Researcher: The target is a DUF2237 domain-containing protein: MPTPKRSNAKNVLGSDLAVCSMEPMTGFYRDGCCNTGGQDVGLHVVCAEMTADFLEFSRARGNDLSTPMPMYEFPGLKPGDRWCLCAARWKEAYDAGMAPKVHLEATHISALEFASLEELQEFATESN

The starting nanobody is: EVQLVESGGGVVQPGRSLRLSCAASGFTISLQIMHWVRQAPGKGLEWIGNIAYRGTTIYNPSLKSLVTISRDDSTNTLYLQMNSLRAEDTAIYYCARQLNSEILIYGPGALVSWGKGTLVTVSS

Computed backbone of the complex, before any changes:
Amino acid sequence: MPTPKRSNAKNVLGSDLAVCSMEPMTGFYRDGCCNTGGQDVGLHVVCAEMTADFLEFSRARGNDLSTPMPMYEFPGLKPGDRWCLCAARWKEAYDAGMAPKVHLEATHISALEFASLEELQEFATESN
Amino acid sequence: EVQLVESGGGVVQPGRSLRLSCAASGFTISLQIMHWVRQAPGKGLEWIGNIAYRGTTIYNPSLKSLVTISRDDSTNTLYLQMNSLRAEDTAIYYCARQLNSEILIYGPGALVSWGKGTLVTVSS
Repeated sequence: MPTPKRSNAKNVLGSDLAVCSMEPMTGFYRDGCCNTGGQDVGLHVVCAEMTADFLEFSRARGNDLSTPMPMYEFPGLKPGDRWCLCAARWKEAYDAGMAPKVHLEATHISALEFASLEELQEFATESN
Repeated sequence: EVQLVESGGGVVQPGRSLRLSCAASGFTISLQIMHWVRQAPGKGLEWIGNIAYRGTTIYNPSLKSLVTISRDDSTNTLYLQMNSLRAEDTAIYYCARQLNSEILIYGPGALVSWGKGTLVTVSS
């Protein structure tokens, strides 16, 4: 059974994967990083910064991000929160002109299976 | 409008196979995590498994060798293949849509759209 190795994870820029968010605590493994593994069927690898427009778009498309689900360690998201978003959902939003901004250093390299680096860079936030 | 319509149920003999269908409308099935769940007479809900946006499937370990979940994106239809049916597989079978794509679910929690179900009776 494969075990993900967080210290070896790379972002879409080829450097070490950075923390996305500790508050809310995000990531498939709920460790703040957009890491992934065999059990992550959703590929929760895009570190996206939520906006009100994206949250409404997402709800309308069947991906309700606002309702808390504490039994699944999902806190419900608000504008300004960073979250390790399902890659296909980020791409869906991109194609519809509704993509939220992304933090490239915290976005796992596997996101490139769904969007080009150029597409992700178009929505990159400034480094802090 | 979201709708899920299950079909393919009926009376079958033990040992036989059956394929159930779930026709989806009002949303794109390939972008959803979709589930099959069943409820035997007098029992609670039993999760069968799910299928995610790249076709990756996760199954209830107790049923893994007996079932296969698939979908046809061109017809927006979800399928459940069941083999070697036994009397204990008698149940109402439901397809359901997960609340979001952001969580991993190994059970019927957080399912927001359900079909009316299709009855499968395995009768000797």

Modeller: All structures and outcomes here are computed predictions, not measurements.

Researcher: Numbering each chain sequentially, consider glutamate in place of Gly109 in the binder's CDR3 loop. Does it raise, lower, or preserve predicted binding?

Modeller: It lowers it. Neither the start nor this mutant can be placed reliably on the target, so contacts cannot explain why. The start remains the parent, the best design so far.

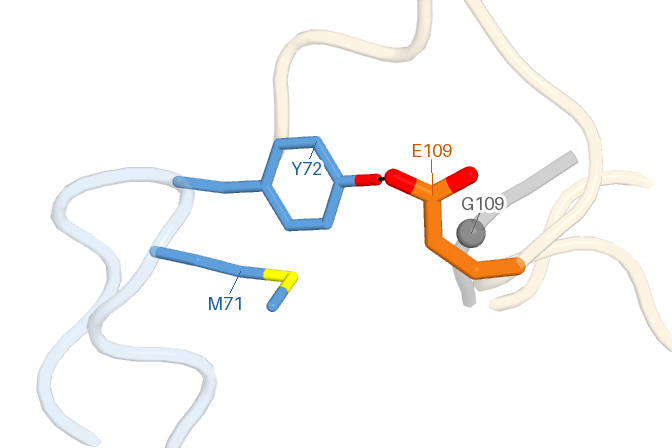
Glutamate in place of Gly109, with the old residue gray, the new orange, and target Met71 and Tyr72 blue. In every panel, a dashed line is a polar contact in that particular model; the text follows the consensus of the predictions, so the two can differ.

Researcher: Does isoleucine in place of Leu99, in CDR3, leave predicted binding intact?

Modeller: Yes, and it improves it. A credible pose emerges, with Ile99 resting against target Asp64 and Thr67 and forming a backbone-to-backbone hydrogen bond with Asp64. Isoleucine branches close to the backbone, which may favor the extended shape suited to that pairing. This becomes the parent.

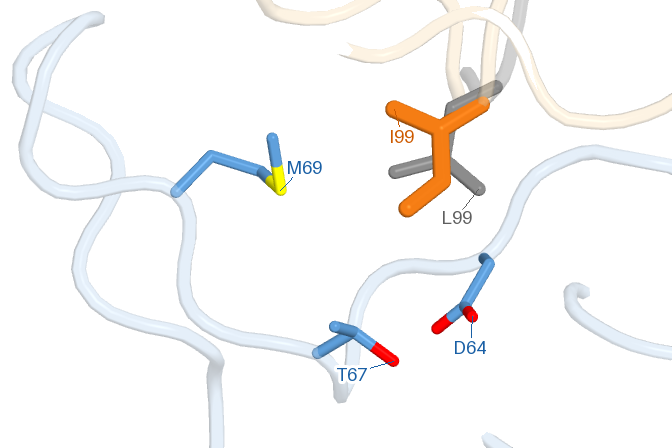
Isoleucine in place of Leu99, with target Asp64, Thr67 and Met69.

Researcher: Is the CDR3 mutant with leucine back in place of Ile99 and methionine in place of Glu102 an upgrade or a downgrade?

Modeller: A large predicted downgrade, with no dependable pose. The parent's Glu102 hydrogen-bonds to target Trp83 and the Cys86 backbone, a role methionine fills poorly. Undoing Ile99 could also be responsible, so neither substitution takes the blame alone.

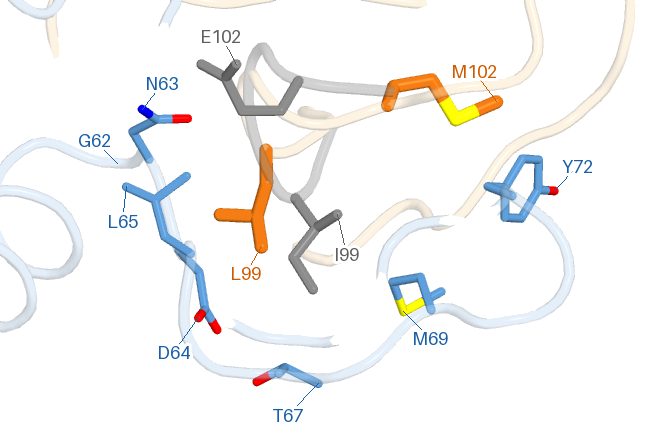
Leu99 and Met102 substitutions overlaid on the parent's pose, with target Asp64, Leu65 and Thr67.

Researcher: Consider tryptophan in place of Ser101, in CDR3. What happens to predicted binding?

Modeller: It falls sharply, and the pose becomes uncertain. Ser101 lies against target Cys86 and hydrogen-bonds to Arg89, while its backbone bonds to His44 and Asn63. Such close surroundings probably cannot hold an indole ring.

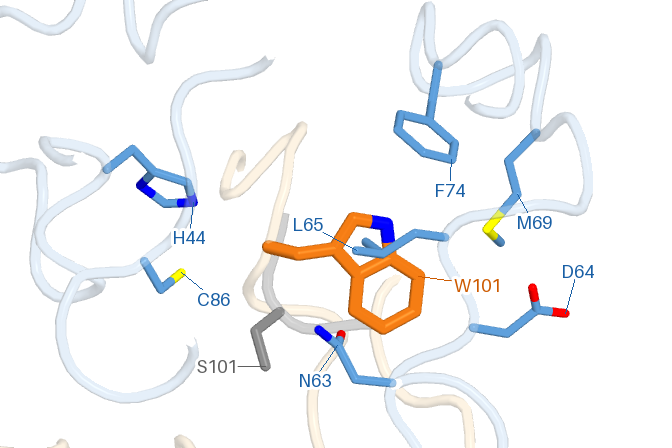
Tryptophan in place of Ser101, with target His44, Asn63 and Cys86.

Researcher: Does tyrosine in place of Glu102 leave predicted binding intact?

Modeller: No, it impairs it severely, leaving no reliable pose. Glu102 fits among target Leu65, Phe74, Trp83 and Leu85, with its backbone bonded to Arg30. Those hydrophobic neighbors might seem to invite a ring, but tyrosine is probably too bulky and rigid to reproduce glutamate's hydrogen bonds.

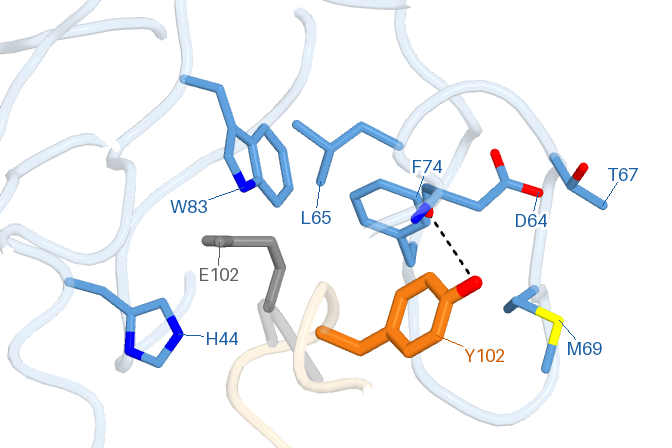
Tyrosine in place of Glu102, with target Leu65, Phe74 and Trp83.

Researcher: Is valine in place of Glu102 an upgrade or a downgrade?

Modeller: A large predicted downgrade, again without a trustworthy pose. Valine is small, so bulk cannot explain every loss here. The replacements all lack the carboxylate, suggesting that glutamate's reach and hydrogen bonding, including to target Trp83, matter more than hydrophobicity.

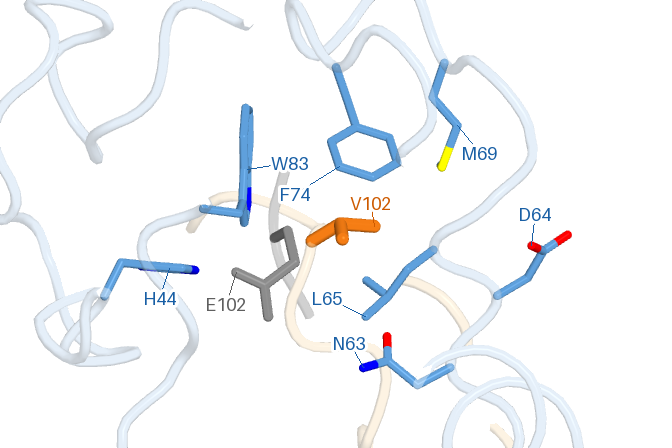
Valine in place of Glu102, with target His44, Phe74 and Trp83.

Researcher: Consider lysine in place of Ala110, in CDR3. Does predicted binding rise, fall, or hold?

Modeller: It falls steeply, and the binder has no clear placement. Ala110 sits against target Met69 and Tyr72. That largely nonpolar patch may accommodate a methyl group much better than a long, charged chain.

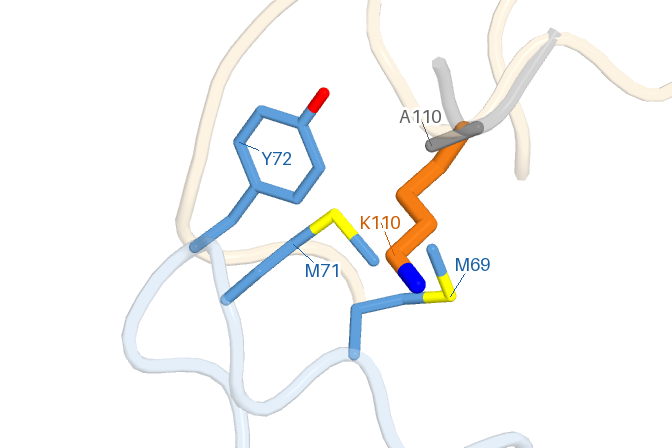
Lysine in place of Ala110, overlaid on the parent's pose, with target Met69, Met71 and Tyr72.

Researcher: Do aspartate in place of Ser101 and glutamate in place of Gly109 together leave predicted binding intact?

Modeller: Yes, and they improve it. Asp101 keeps serine's backbone bonds and turns the hydrogen bond with target Arg89 into a salt bridge. Glu109 leans on and hydrogen-bonds to target Tyr72, which glycine only grazes. Meanwhile, binder Glu102 loses its contacts with target Leu85 and Cys86. Either substitution could supply the gain, since Glu109's earlier loss comes in a different parent. Both carry forward.

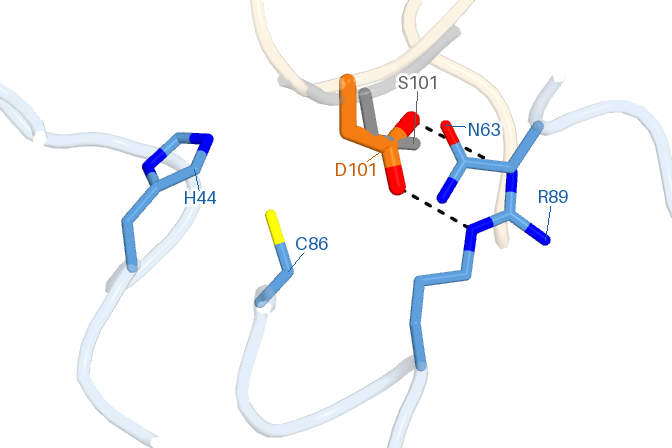
Aspartate in place of Ser101, with target His44, Asn63, Cys86 and Arg89.

Researcher: Is isoleucine in place of Ala52, in CDR2, an upgrade or a downgrade?

Modeller: A predicted downgrade. Both residues touch target Val41, so the contacts do not explain it. The extra bulk finds no new partner.

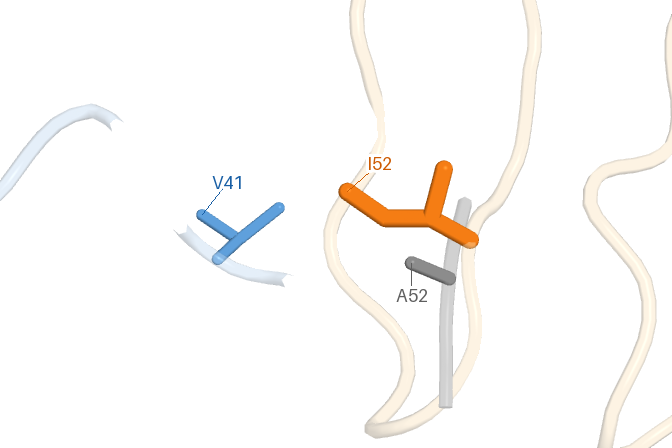
Isoleucine in place of Ala52, with target Val41.

Researcher: Consider phenylalanine in place of Tyr53, in CDR2, with serine back in place of Asp101. Do they raise, lower, or preserve predicted binding?

Modeller: They lower it. Phe53 keeps tyrosine's packing against target Ala88 and Phe114 and adds Gly42 and Cys86, but lacks the hydroxyl. Ser101 trades the salt bridge to target Arg89 for a hydrogen bond, while binder Glu102 regains its lost contacts. The missing charge is a plausible cause, though this pair does not isolate it.

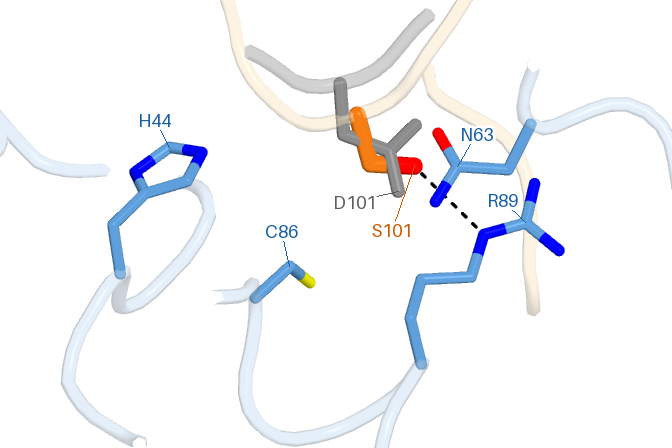
Serine in place of Asp101, with target His44, Asn63, Cys86 and Arg89.

Researcher: Do valine in place of Glu102 and tyrosine in place of Ile103, both in CDR3, leave predicted binding intact?

Modeller: No, they impair it greatly, and no convincing pose remains. In the parent, Glu102 bonds to target Trp83, and Ile103 nestles among target Met69, Tyr72 and Phe74. Valine alone is already damaging in the earlier parent, so this says little about tyrosine.

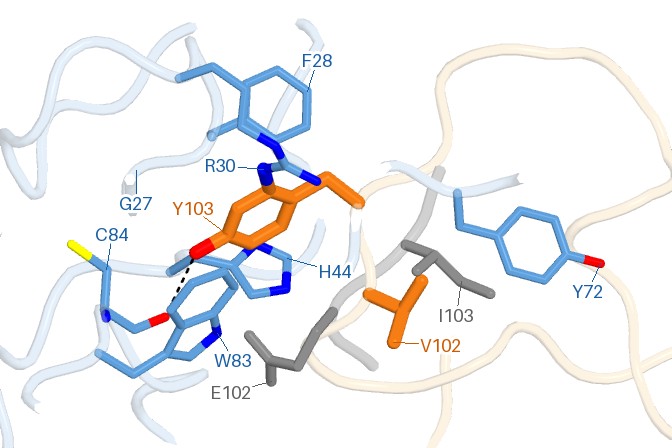
Val102 and Tyr103 substitutions, with target Arg30, His44, Tyr72 and Trp83.

Researcher: Is aspartate in place of Leu104, in CDR3, an upgrade or a downgrade?

Modeller: A large predicted downgrade, with the pose unresolved. Leu104 lies against target Phe28. A short carboxylate is costly to remove from water and probably makes a poor partner for that nonpolar ring.

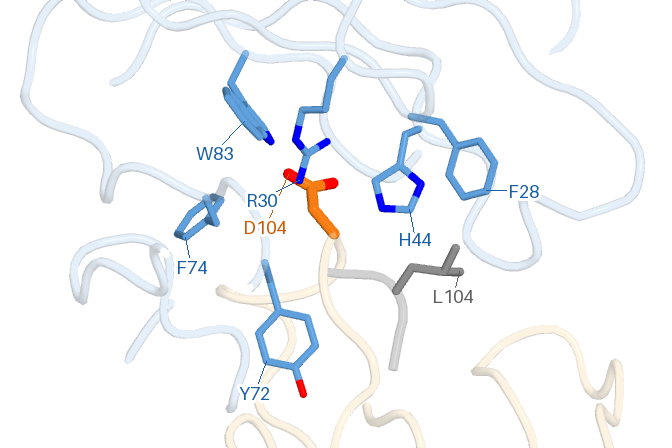
Aspartate in place of Leu104, overlaid on the parent's pose, with target Phe28 and Arg30.

Researcher: Consider asparagine in place of Arg97 and tryptophan in place of Glu109, both in CDR3. How does predicted binding respond?

Modeller: It drops sharply, with no reliable placement. Arg97 only brushes target Gly62, whereas Glu109 hydrogen-bonds to target Tyr72. Tryptophan may disrupt that bond, or Arg97 may support the loop's shape; the effects cannot be separated.

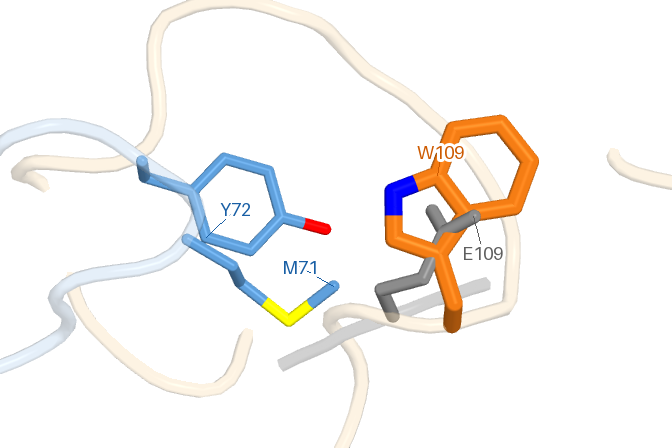
Tryptophan in place of Glu109, overlaid on the parent's pose, with target Met71 and Tyr72.

Researcher: Does isoleucine in place of Pro108, in CDR3, leave predicted binding intact?

Modeller: Yes, essentially untouched. Neither residue makes a consistent target contact, and the loop apparently does not need proline's rigidity here. The parent keeps Pro108.

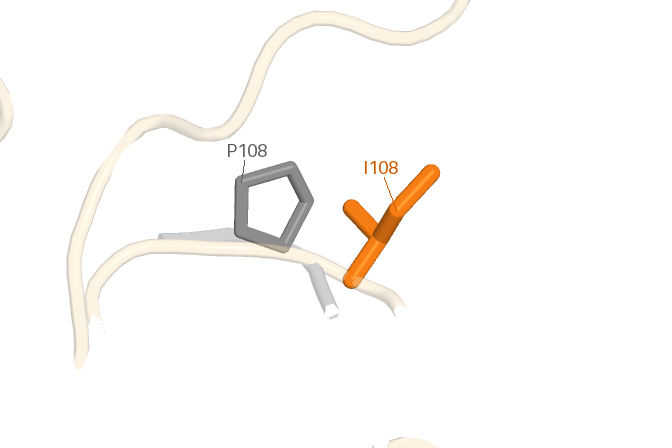
Isoleucine in place of Pro108, with no target residue near enough to draw.

Researcher: Is asparagine in place of Gln32, in CDR1, an upgrade or a downgrade?

Modeller: A predicted downgrade. Gln32 rests against target Gly62, while the shorter Asn32 hydrogen-bonds to target Arg89 instead. Binder Ile105 also loses its packing with target Tyr72. The new bond seems not to repay those losses.

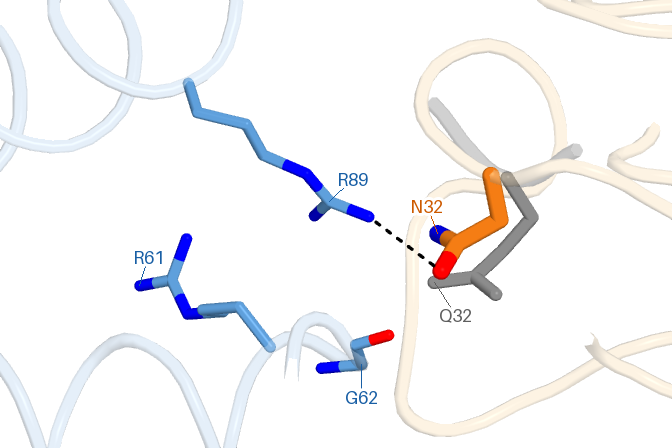
Asparagine in place of Gln32, with target Arg61, Gly62 and Arg89.

Researcher: Consider leucine in place of Gln98, in CDR3. Does it raise, lower, or preserve predicted binding?

Modeller: It lowers it. Both residues merely skim target Gly62, so the effect may be indirect. Packing disappears between binder Leu31 and target Glu92, and between binder Asp101 and target Arg89, while binder Ile58 meets target Gln39. That suggests a shift in how the nanobody sits.

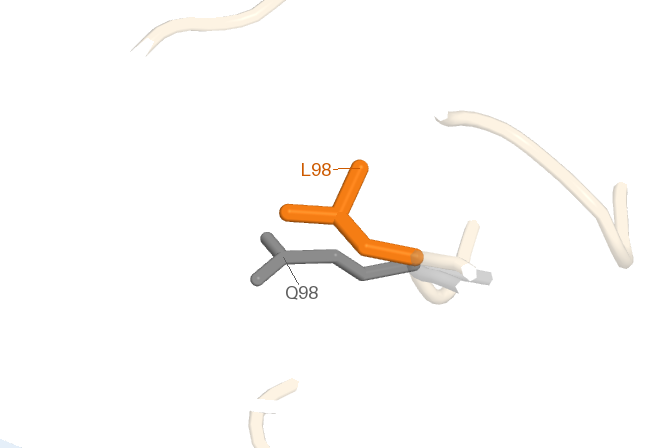
Leucine in place of Gln98, with no target residue near enough to draw.

Researcher: Does arginine in place of Ile105, in CDR3, leave predicted binding intact?

Modeller: Yes, and it improves it. Arg105 retains isoleucine's packing against target Tyr72 and adds a hydrogen bond to the Met71 backbone. Its long stem probably preserves the nonpolar contact while its tip reaches the carbonyl. This substitution is kept.

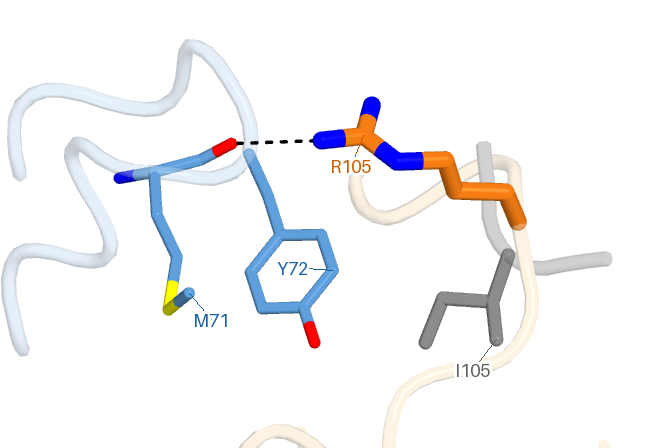
Arginine in place of Ile105, with target Met71 and Tyr72.

Researcher: Which design ranks best overall?

Modeller: The one carrying Ile99, Asp101, Arg105 and Glu109. It is predicted to be far better than the start, with moderate confidence in its interface: EVQLVESGGGVVQPGRSLRLSCAASGFTISLQIMHWVRQAPGKGLEWIGNIAYRGTTIYNPSLKSLVTISRDDSTNTLYLQMNSLRAEDTAIYYCARQINDEILRYGPEALVSWGKGTLVTVSS

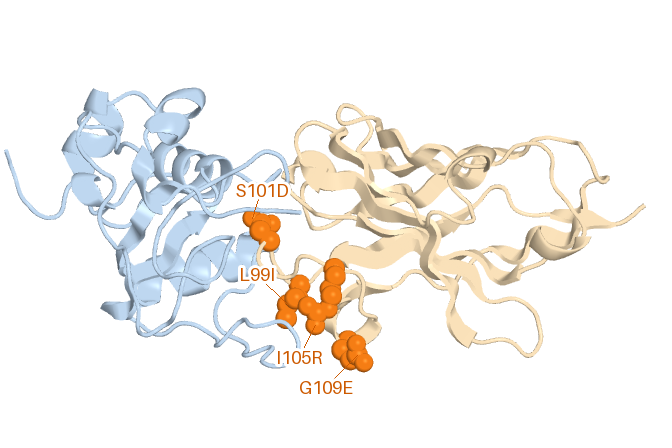
The final complex, with the target pale blue, the binder pale orange, and side chains differing from the start as orange spheres.

Researcher: What does this target want from a binder?

Modeller: The predictions favor an interface carried by CDR3. Isoleucine at 99 pairs its backbone with target Asp64. Position 101 suits a small polar residue, probably best an aspartate facing target Arg89. Position 102 favors glutamate, which bonds to target His44 and Trp83 in the final model.

Nonpolar Ile103 and Leu104 cover target Met69, Tyr72 and Phe28. Long, charged Arg105 and Glu109 combine packing with hydrogen bonds at target Met71 and Tyr72, though Glu109's only gain comes alongside Asp101. From the other loops, Gln32 meets target Arg61 and Gly62, and Tyr53 lies against target Phe114 while bonding to the Val41 and Gly42 backbone.

In the binder, the predictions argue against bulk at 52 or 101, hydrophobic or aromatic replacements at 102, aspartate at 104, lysine at 110, leucine at 98, and shortening Gln32.